# Side-chain replacements in a minibinder for a Capnocytophaga YopX domain protein

This site on the YopX protein domain-containing protein from Capnocytophaga posed a problem of mixed chemistry. Aromatic and aliphatic side chains lay among charged and polar groups, so a binder had to cover nonpolar surface while leaving the polar atoms with partners or access to water. All structures and binding effects described here were computed, not measured.

Target sequence: MHPYIKNILENYTYPTIKSIAYPNGDMLVLQGQWLGEEYHLRILCQSTLDSYFKYNEADYVSNLYPQKVAENDQYEVYGGECSWEGDGFIYIINKESSELLWFLFLDNSEYFKEAYFEDTNHIIAHSELNLRLRIPINAPEKLSVIK

Starting binder, 81 residues: MKIPENYVLVPVILWDEETGRPSDPIIFLIPKDVEGDIKLVKEFIEKVLSKLSDEEIKKLNKKAVIKINPEGDEFEIIYFN

Backbone model:
């Protein structure tokens, strides 16, 4: 587990950049915006948490208040509130290993406090701003916005 | 947009005075052979940002990439939307 990932999970903080972070410190930077009532989300670029913290202020973070929002035999899904209004997150823990699979962070989404398993390999997450995401657990980069 | 072969993308977050929180990222294209020199890269980025107004920066941070040449004395704004 990368030191920055360990720090995020121990201190419940995450950099205020729309992204998917992985246990090895890889980071997919996302672009997301509301166009009226439609949310448009795409992958912007590949980066790393190492590169991010080289060039960005370490205190540009959101404080996280995780709660378990869904669970099956293999996975625990966490979401919850953030210190910055409008921020949202979802992360997945493998139950057997207790290890992180990935960490999703979005601003302008509001809190993700509801989720469920569509099947054993996909979750549906629902934000308080009515943003609905379908996320393949083993390939979160293929997440999509659903209506 | 096509990413030049000898460049890497670096996201940079600024403080947004109007919202009182960190901004959306500005994406820089940094030459790979310079990227390892953190102090030099920071100097290049700061120089570019000093030449842009706050309004110009706001126009960039959702739809553009700033490419910095290997010498760090010229830059190009590339829109990718």
């Amino acid at each position: 587990m990368h030191p920055y990932i360990k720090n995020i999970l121990e201190n419940y903080t995450y950099p205020t950049i729309k992204s998917i972070a992985y246990p090895n410190g890889d980071m997919l930077v996302l672009q997301g915006q509301w166009l009226g009532e439609e949310y448009h989300l795409r992958i912007l670029c590949q980066s790393t948490l190492d590169s991010y913290f080289k060039y960005n202020e370490a205190d540009y973070v959101s404080n996280l208040y995780p709660q378990k929002v869904a669970e099956n035999d293999q996975y625990e899904v966490y979401g919850g509130e953030c210190s910055w209004e409008g921020d949202g997150f979802i992360y997945i823990i493998n139950k057997e290993s207790s290890e992180l699979l990935w960490f999703l962070f979005l601003d302008n989404s509001e809190y993700f406090k509801e989720a469920y398993f569509e099947d054993t390999n996909h979750i549906i997450a629902h934000s308080e701003l009515n943003l609905r995401l379908r996320i393949p657990i083993n390939a979160p980069e293929k997440l999509s916005v659903i209506k | 947009m096509k990413i030049p072969e000898n460049y890497v993308l670096v996201p940079v977050i600024l403080w947004d005075e109007e919202t009182g929180r960190p901004s959306d990222p500005i994406i820089f294209l940094i030459p790979k052979d310079v990227e390892g020199d953190i102090k030099l890269v920071k100097e290049f980025i700061e120089k570019v940002l000093s030449k842009l107004s706050d309004e110009e920066i706001k126009k960039l941070n959702k739809k553009a990439v700033i490419k910095i040449n290997p010498e760090g004395d010229e830059f190009e704004i590339i829109y990718f939307n």

Each candidate was made from, and compared with, the reference, meaning the best design up to that point. The starting binder was the first reference.

## K42A+K63E

All told, the K42A+K63E variant was predicted to bind about as well as the reference. Binder K42, in the first helix, had rested against target Y55, while loop residue K63 only grazed target Q31. Neither new side chain held a steady contact, which suggested that the old contacts contributed little. Neither replacement was kept.

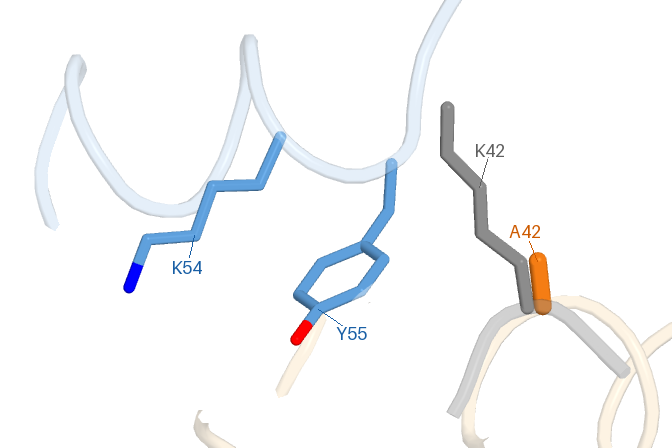
Binder K42A beside target K54 and Y55, with the old side chain gray, the new one orange and target residues blue. In every panel, a dashed line is a polar contact in that particular model; the text follows the consensus of the predictions, so the two can differ.

## R21I

Predicted binding by the R21I variant trailed that of the reference. From a binder loop, R21 had lain against target W84 and formed a salt bridge with D87. Isoleucine, shorter and uncharged, did neither. Binder I13 and P22 also lost touch with target Y60, and P22 with target T16, so the arginine may have helped to position the whole loop. R21 stayed.

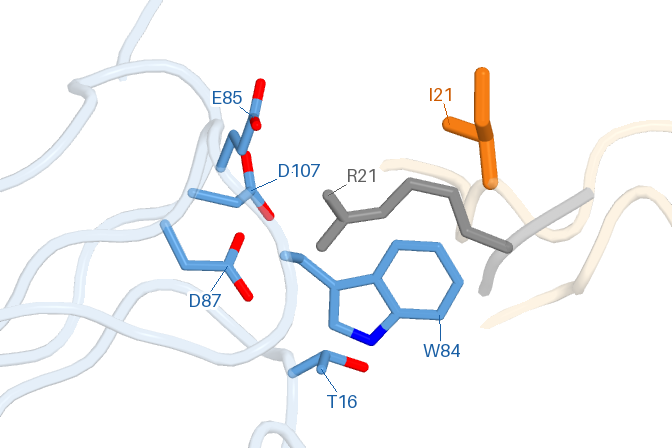
Binder R21I with target T16, W84, E85, D87 and D107.

## P11R+L14M

Introducing P11R+L14M gave a large decline in predicted binding. Binder P11, in the first strand, had nestled against target I17, V29 and S47, with a backbone hydrogen bond to N56, whereas binder L14 merely brushed target Y60. The variant could not be placed reliably, leaving its contacts unknown. A long, charged arginine plausibly fitted the proline's niche poorly, though it was not tried alone. The pair was dropped.

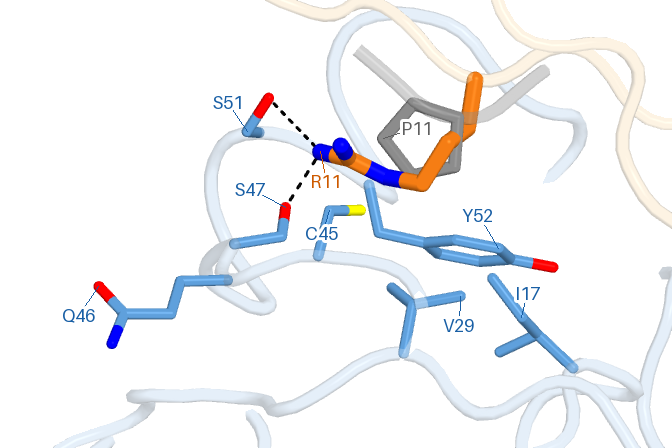
Binder P11R among target residues including I17, V29 and S47.

## R21M+F80A

Judged against the reference, R21M+F80A conferred diminished binding in the prediction. Methionine preserved the packing against target W84 but had no charge to pair with D87. Near the binder's C terminus, alanine gave up the contacts of the F80 ring with target R42 and L44. Either loss could have mattered, and the reference stood.

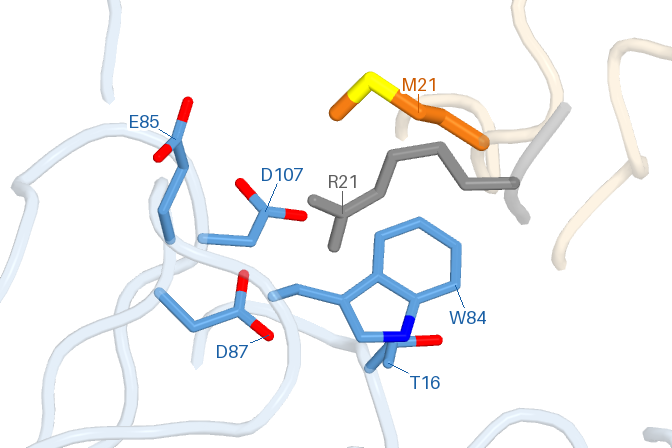
Binder R21M near target residues including W84 and D87.

## I13L

What I13L did, basically, was boost predicted binding. Like isoleucine, leucine at this binder loop position sat against target I17, Y52 and Y60 and made a backbone hydrogen bond to N56. Its packing against N56 lapsed, as did that of binder P22 against target T16. No added contact explained the gain, although moving the branch point away from the backbone may have eased the fit. This candidate became the reference.

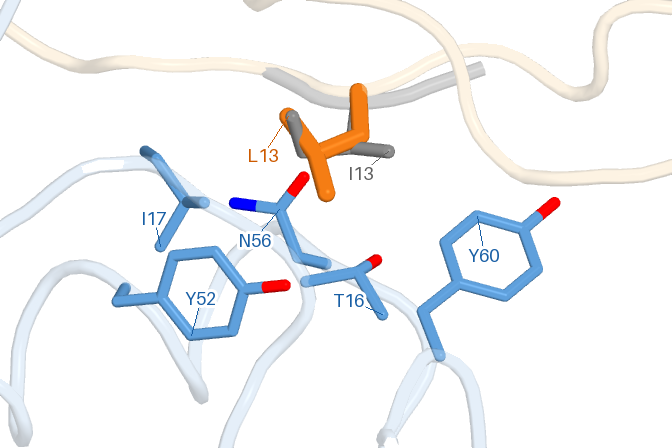
Binder I13L with target T16, I17, Y52, N56 and Y60.

## V12K+I27Q

All told, the V12K+I27Q variant was predicted to bind more weakly. Binder V12 had skimmed target Y55 and N56, and lysine added a hydrogen bond to the Y55 backbone. In the binder's second strand, I27 had covered target L44 and C45, but glutamine reached only L44. Binder E35 gained a hydrogen bond to target Y55, while binder P11 lost target S47. The new polar contacts apparently did not repay the lost packing, and the pair was set aside.

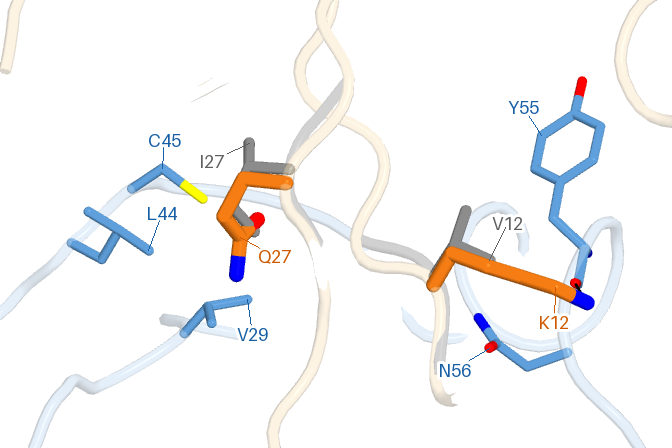
Binder I27Q and V12K with target V29, L44, C45, Y55 and N56.

## L13K+I38L

Modelled binding by the L13K+I38L variant fell far behind that of the reference. Lysine kept the contacts with target Y52 and N56 but left I17 and Y60 for T16, hydrogen bonding to its backbone. In the binder's first helix, L38 met target K54 and Y55 just as isoleucine had. A charge in the hydrophobic cluster around binder position 13 therefore seemed the likelier cause. Neither replacement was retained.

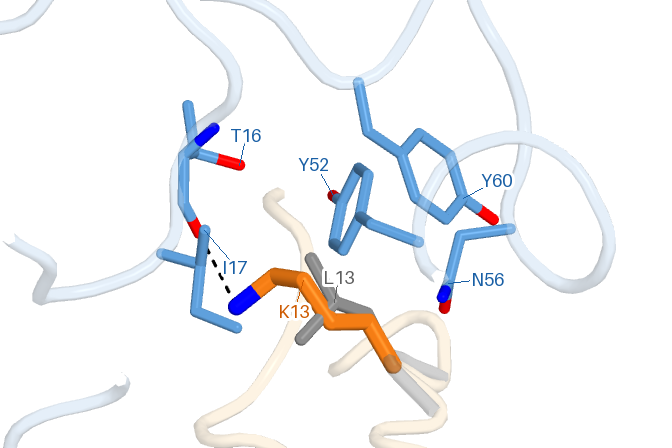
Binder L13K with target T16, I17, Y52, N56 and Y60.

## P11H+R21S

Introducing P11H+R21S brought a steep decline in computed binding. Histidine held the backbone hydrogen bond to target N56 but lay against V29 and C45 instead of I17 and S47, and binder L13 also lost target I17. Serine still touched target W84, without the salt bridge to D87. Uncovering I17 and removing the charge pair could both have contributed. The reference was unchanged.

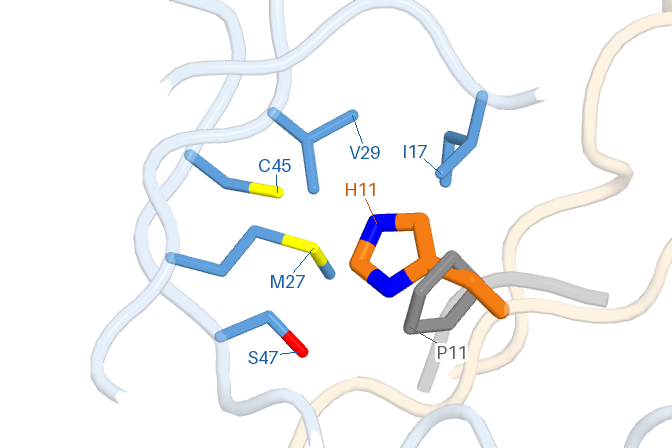
Binder P11H with target I17, M27, V29, C45 and S47.

## I38T

Judged against the reference, I38T conferred no appreciable change in predicted binding. Threonine, β-branched like isoleucine, leaned on the same target residues, K54 and Y55. This helix position seemed not to need a large hydrophobic side chain, but with no gain, binder I38 remained.

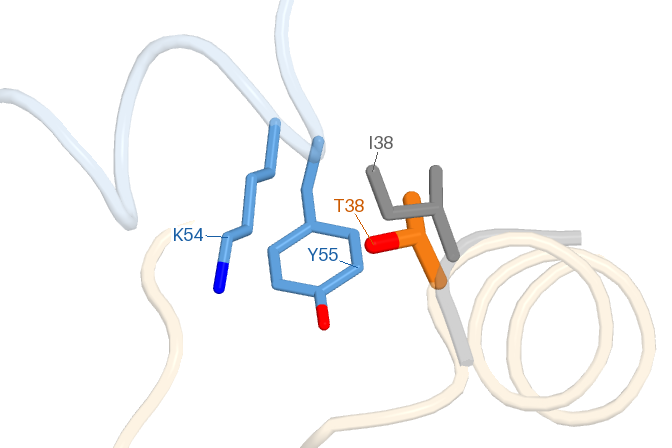
Binder I38T beside target K54 and Y55.

## V12L+I27M

What V12L+I27M did, basically, was leave expected binding about where it was. Leucine turned a glancing contact with target Y55 into real packing, while methionine kept target C45 and let go of L44. The effects may have cancelled, or both may have been small. Neither replacement went forward.

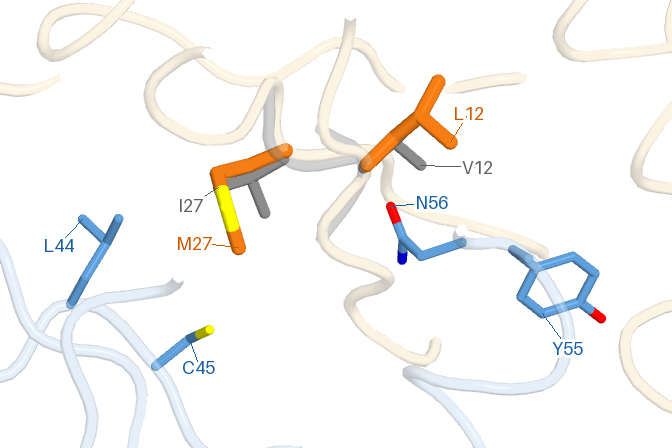
Binder I27M and V12L with target L44, C45, Y55 and N56.

## L13F+I38V

All told, the L13F+I38V variant was predicted to bind more strongly. Phenylalanine kept target I17, Y52 and the backbone bond to N56, and traded Y60 for V29. Valine preserved the helix contacts with target K54 and Y55.

Elsewhere, binder W15 reached target W84, and binder R21 gained packing against target D107 and a hydrogen bond to the E85 backbone. Binder D24 no longer lay near the like charge of target D107, although binder L9 and P11 lost target C45 and I17, respectively. The benefit may have come from this wider resettling and could not be assigned to either replacement. Both entered the reference.

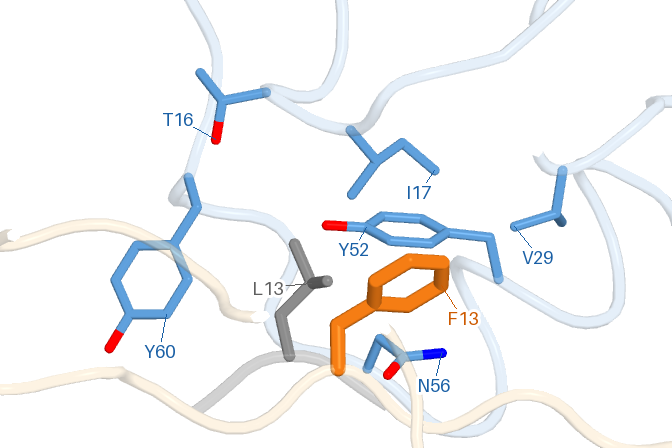
Binder L13F among target residues including I17, V29, Y52 and Y60.

## F13T+V38T

Predicted binding by the F13T+V38T variant trailed that of the reference by a wide margin. Binder T13 hydrogen bonded to target N56 but abandoned the packing against I17, V29 and Y52. Binder T38 kept target Y55 and lost K54. Since threonine had been tolerated at position 38, the loss of nonpolar bulk at position 13 was the more probable cause, even though binder P11 picked up target I17 and V29. The pair was discarded.

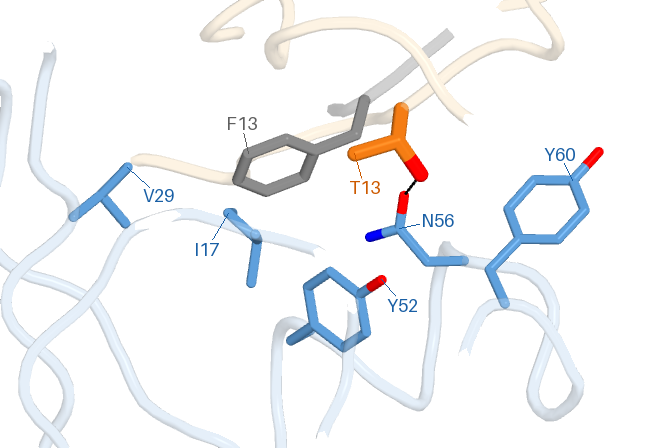
Binder F13T with target I17, V29, Y52, N56 and Y60.

## V12W+V41Q

Introducing V12W+V41Q produced a sharp decline in predicted binding. Binder V41, in the first helix, had pressed against target Y55, which binder V12 also touched lightly. No dependable model of the complex emerged. A bulky indole and a polar amide might have disturbed the packing around that tyrosine, or the binder's own fold. Both valines stayed.

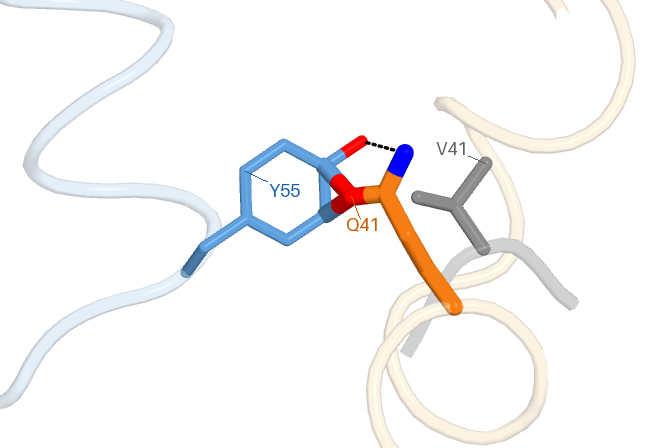
Binder V41Q beside target Y55.

## N61Q

Judged against the reference, N61Q conferred essentially no change in computed binding. Neither amide at this position in the binder's second helix made a lasting target contact. Binder D24 lost a hydrogen bond to target Q31, and binder P25 slipped off target V29, at no evident cost. The reference kept N61.

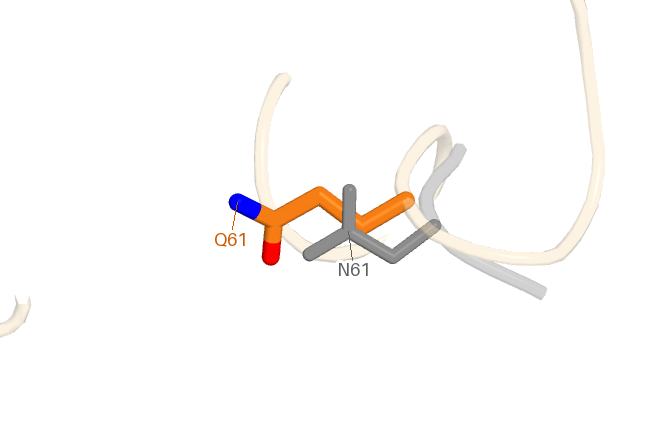
Binder N61Q, with no target residue close enough to be drawn.

## R21K+P22A

What R21K+P22A did, basically, was reduce predicted binding. Lysine retained the salt bridge to target D87 but lost the one to D107, along with the packing against W84. Alanine gave up the proline's contact with target Y60, and binder W15 shifted from target W84 to Y52. Arginine's flat guanidinium group or proline's rigidity may have supported this loop in a way that charge alone could not. The pair was not kept.

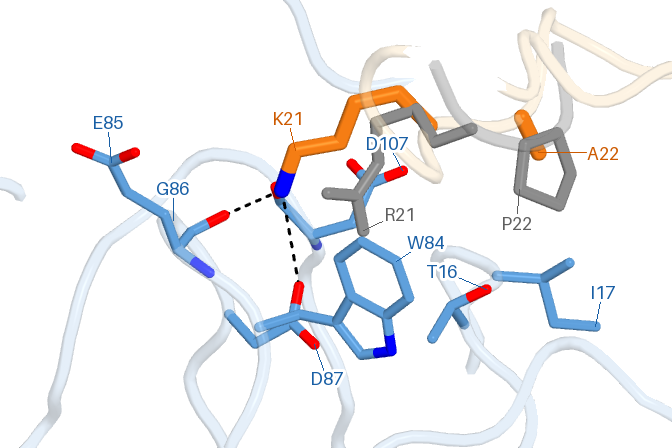
Binder R21K and P22A near target residues including W84, E85, D87 and D107.

## L9A+F13L

All told, the L9A+F13L variant bound more strongly in the prediction. In the binder's first strand, L9 had only grazed target C45 and Q46, whereas alanine settled against C45 and made a backbone hydrogen bond to S47. Binder M1 gained a backbone-to-backbone hydrogen bond with target L44, and binder I3 met target Q46, as though the smaller side chain let the chains approach.

Leucine at binder position 13 recovered target Y60 in place of V29, while binder W15 lost target W84. Because the replacements came together, they did not establish whether leucine or phenylalanine was preferable. Both were carried forward.

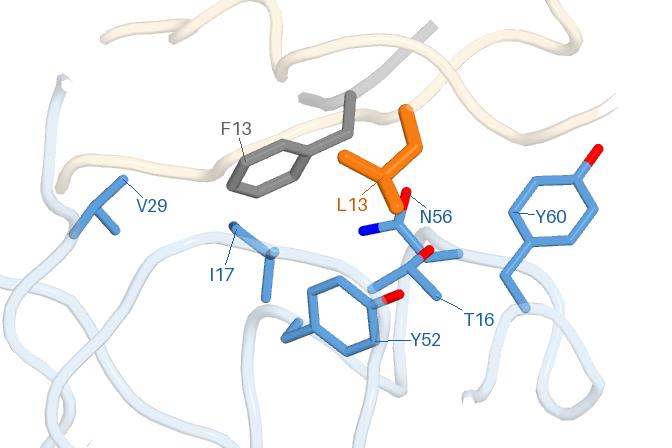
Binder F13L among target residues including I17, V29, Y52 and Y60.

## V38T+N61Q

Modelled binding by the V38T+N61Q variant resembled that of the reference. Threonine held target Y55 but not K54, and glutamine, like the asparagine before it, scarcely reached target Q31. This agreed with the earlier tolerance at both binder positions, and the reference stood.

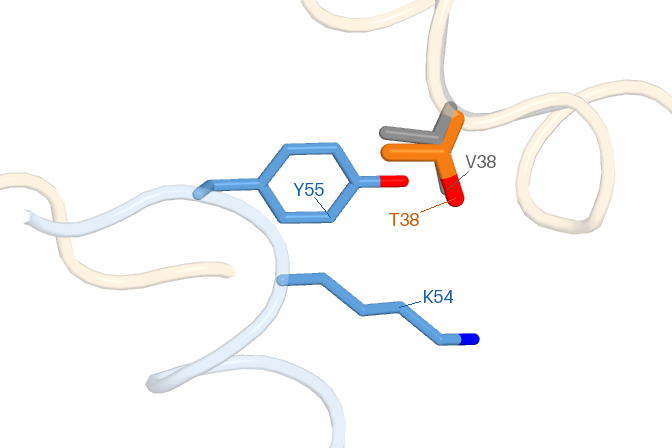
Binder V38T beside target K54 and Y55.

## N61Q+A64G

Introducing N61Q+A64G gave an improvement in predicted binding. Binder Q61 now made a backbone hydrogen bond to target Q31, while position 64, in the binder's third strand, had no steady target contact before or after. Binder M1, V10 and P11 gained packing against target C45, S51 and M27, respectively. As N61Q had not helped earlier, glycine may have allowed a useful backbone adjustment, but A64G was never tried alone. This candidate became the reference.

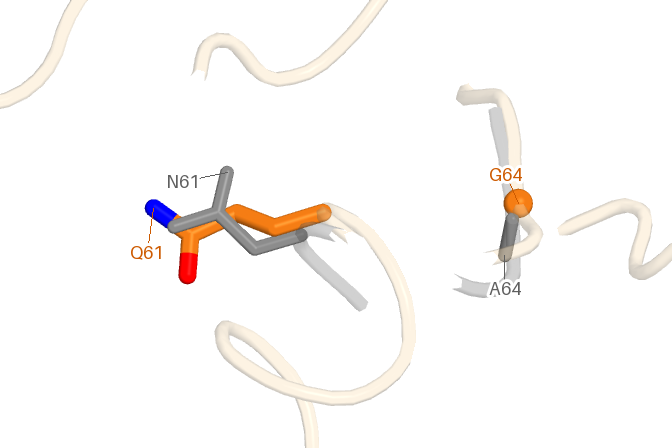
Binder N61Q and A64G, with no target residue near enough to be drawn.

## P11L+P25L

Judged against the reference, P11L+P25L conferred greatly diminished binding in the prediction. Binder L11 kept the proline's contacts and added target S47 and Y52, and loop residue L25 still touched target I17. Binder V10 lost target S51, and binder D24 lost its salt bridge to target K18 while escaping the like charge of D107. These shifts did not readily explain so large a drop; the prolines may have mattered for restraining the backbone. Both were retained.

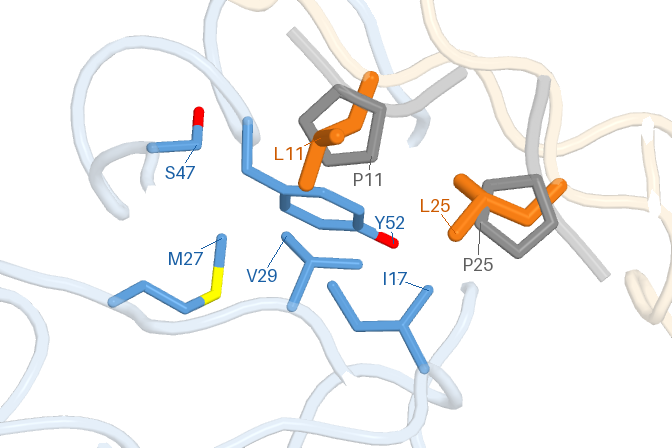
Binder P11L and P25L with target I17, M27, V29, S47 and Y52.

## L9A+I13L+I38V+N61Q+A64G

The best design overall was the reference established by N61Q+A64G. It had a confidently modelled interface and was predicted to bind far better than the starting binder.

Final sequence: MKIPENYVAVPVLLWDEETGRPSDPIIFLIPKDVEGDVKLVKEFIEKVLSKLSDEEIKKLQKKGVIKINPEGDEFEIIYFN

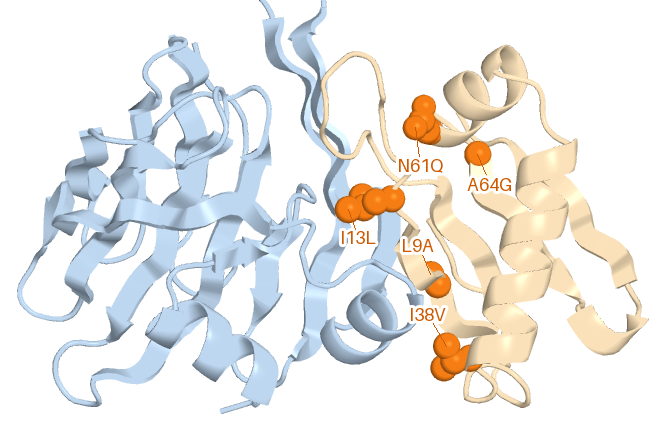
The whole final complex, with the target pale blue, the binder pale orange and side chains that differ from the start as orange spheres.

## What the target wanted from a binder

The predictions favored a nonpolar center, with proline at binder position 11 and leucine or phenylalanine at 13 covering the area around target I17, V29 and Y52, and both backbones hydrogen bonded to target N56. They also favored arginine at binder position 21, which combined packing against target W84 with a salt bridge to D87.

In the best design, small residues at binder positions 9 and 64 accompanied added backbone contacts, though neither was isolated. Binder I27 and F80 covered the target strand around L44, and binder V10, V38 and V41 gathered around target Y55. Binder position 38 accepted isoleucine, valine or threonine, and K42 appeared dispensable.

The changes to avoid, as far as mostly paired replacements could show, were charged or small polar side chains at binder position 13, glutamine at 27 or 41, removal of R21 or the F80 ring, and replacement of the interface prolines, above all P11.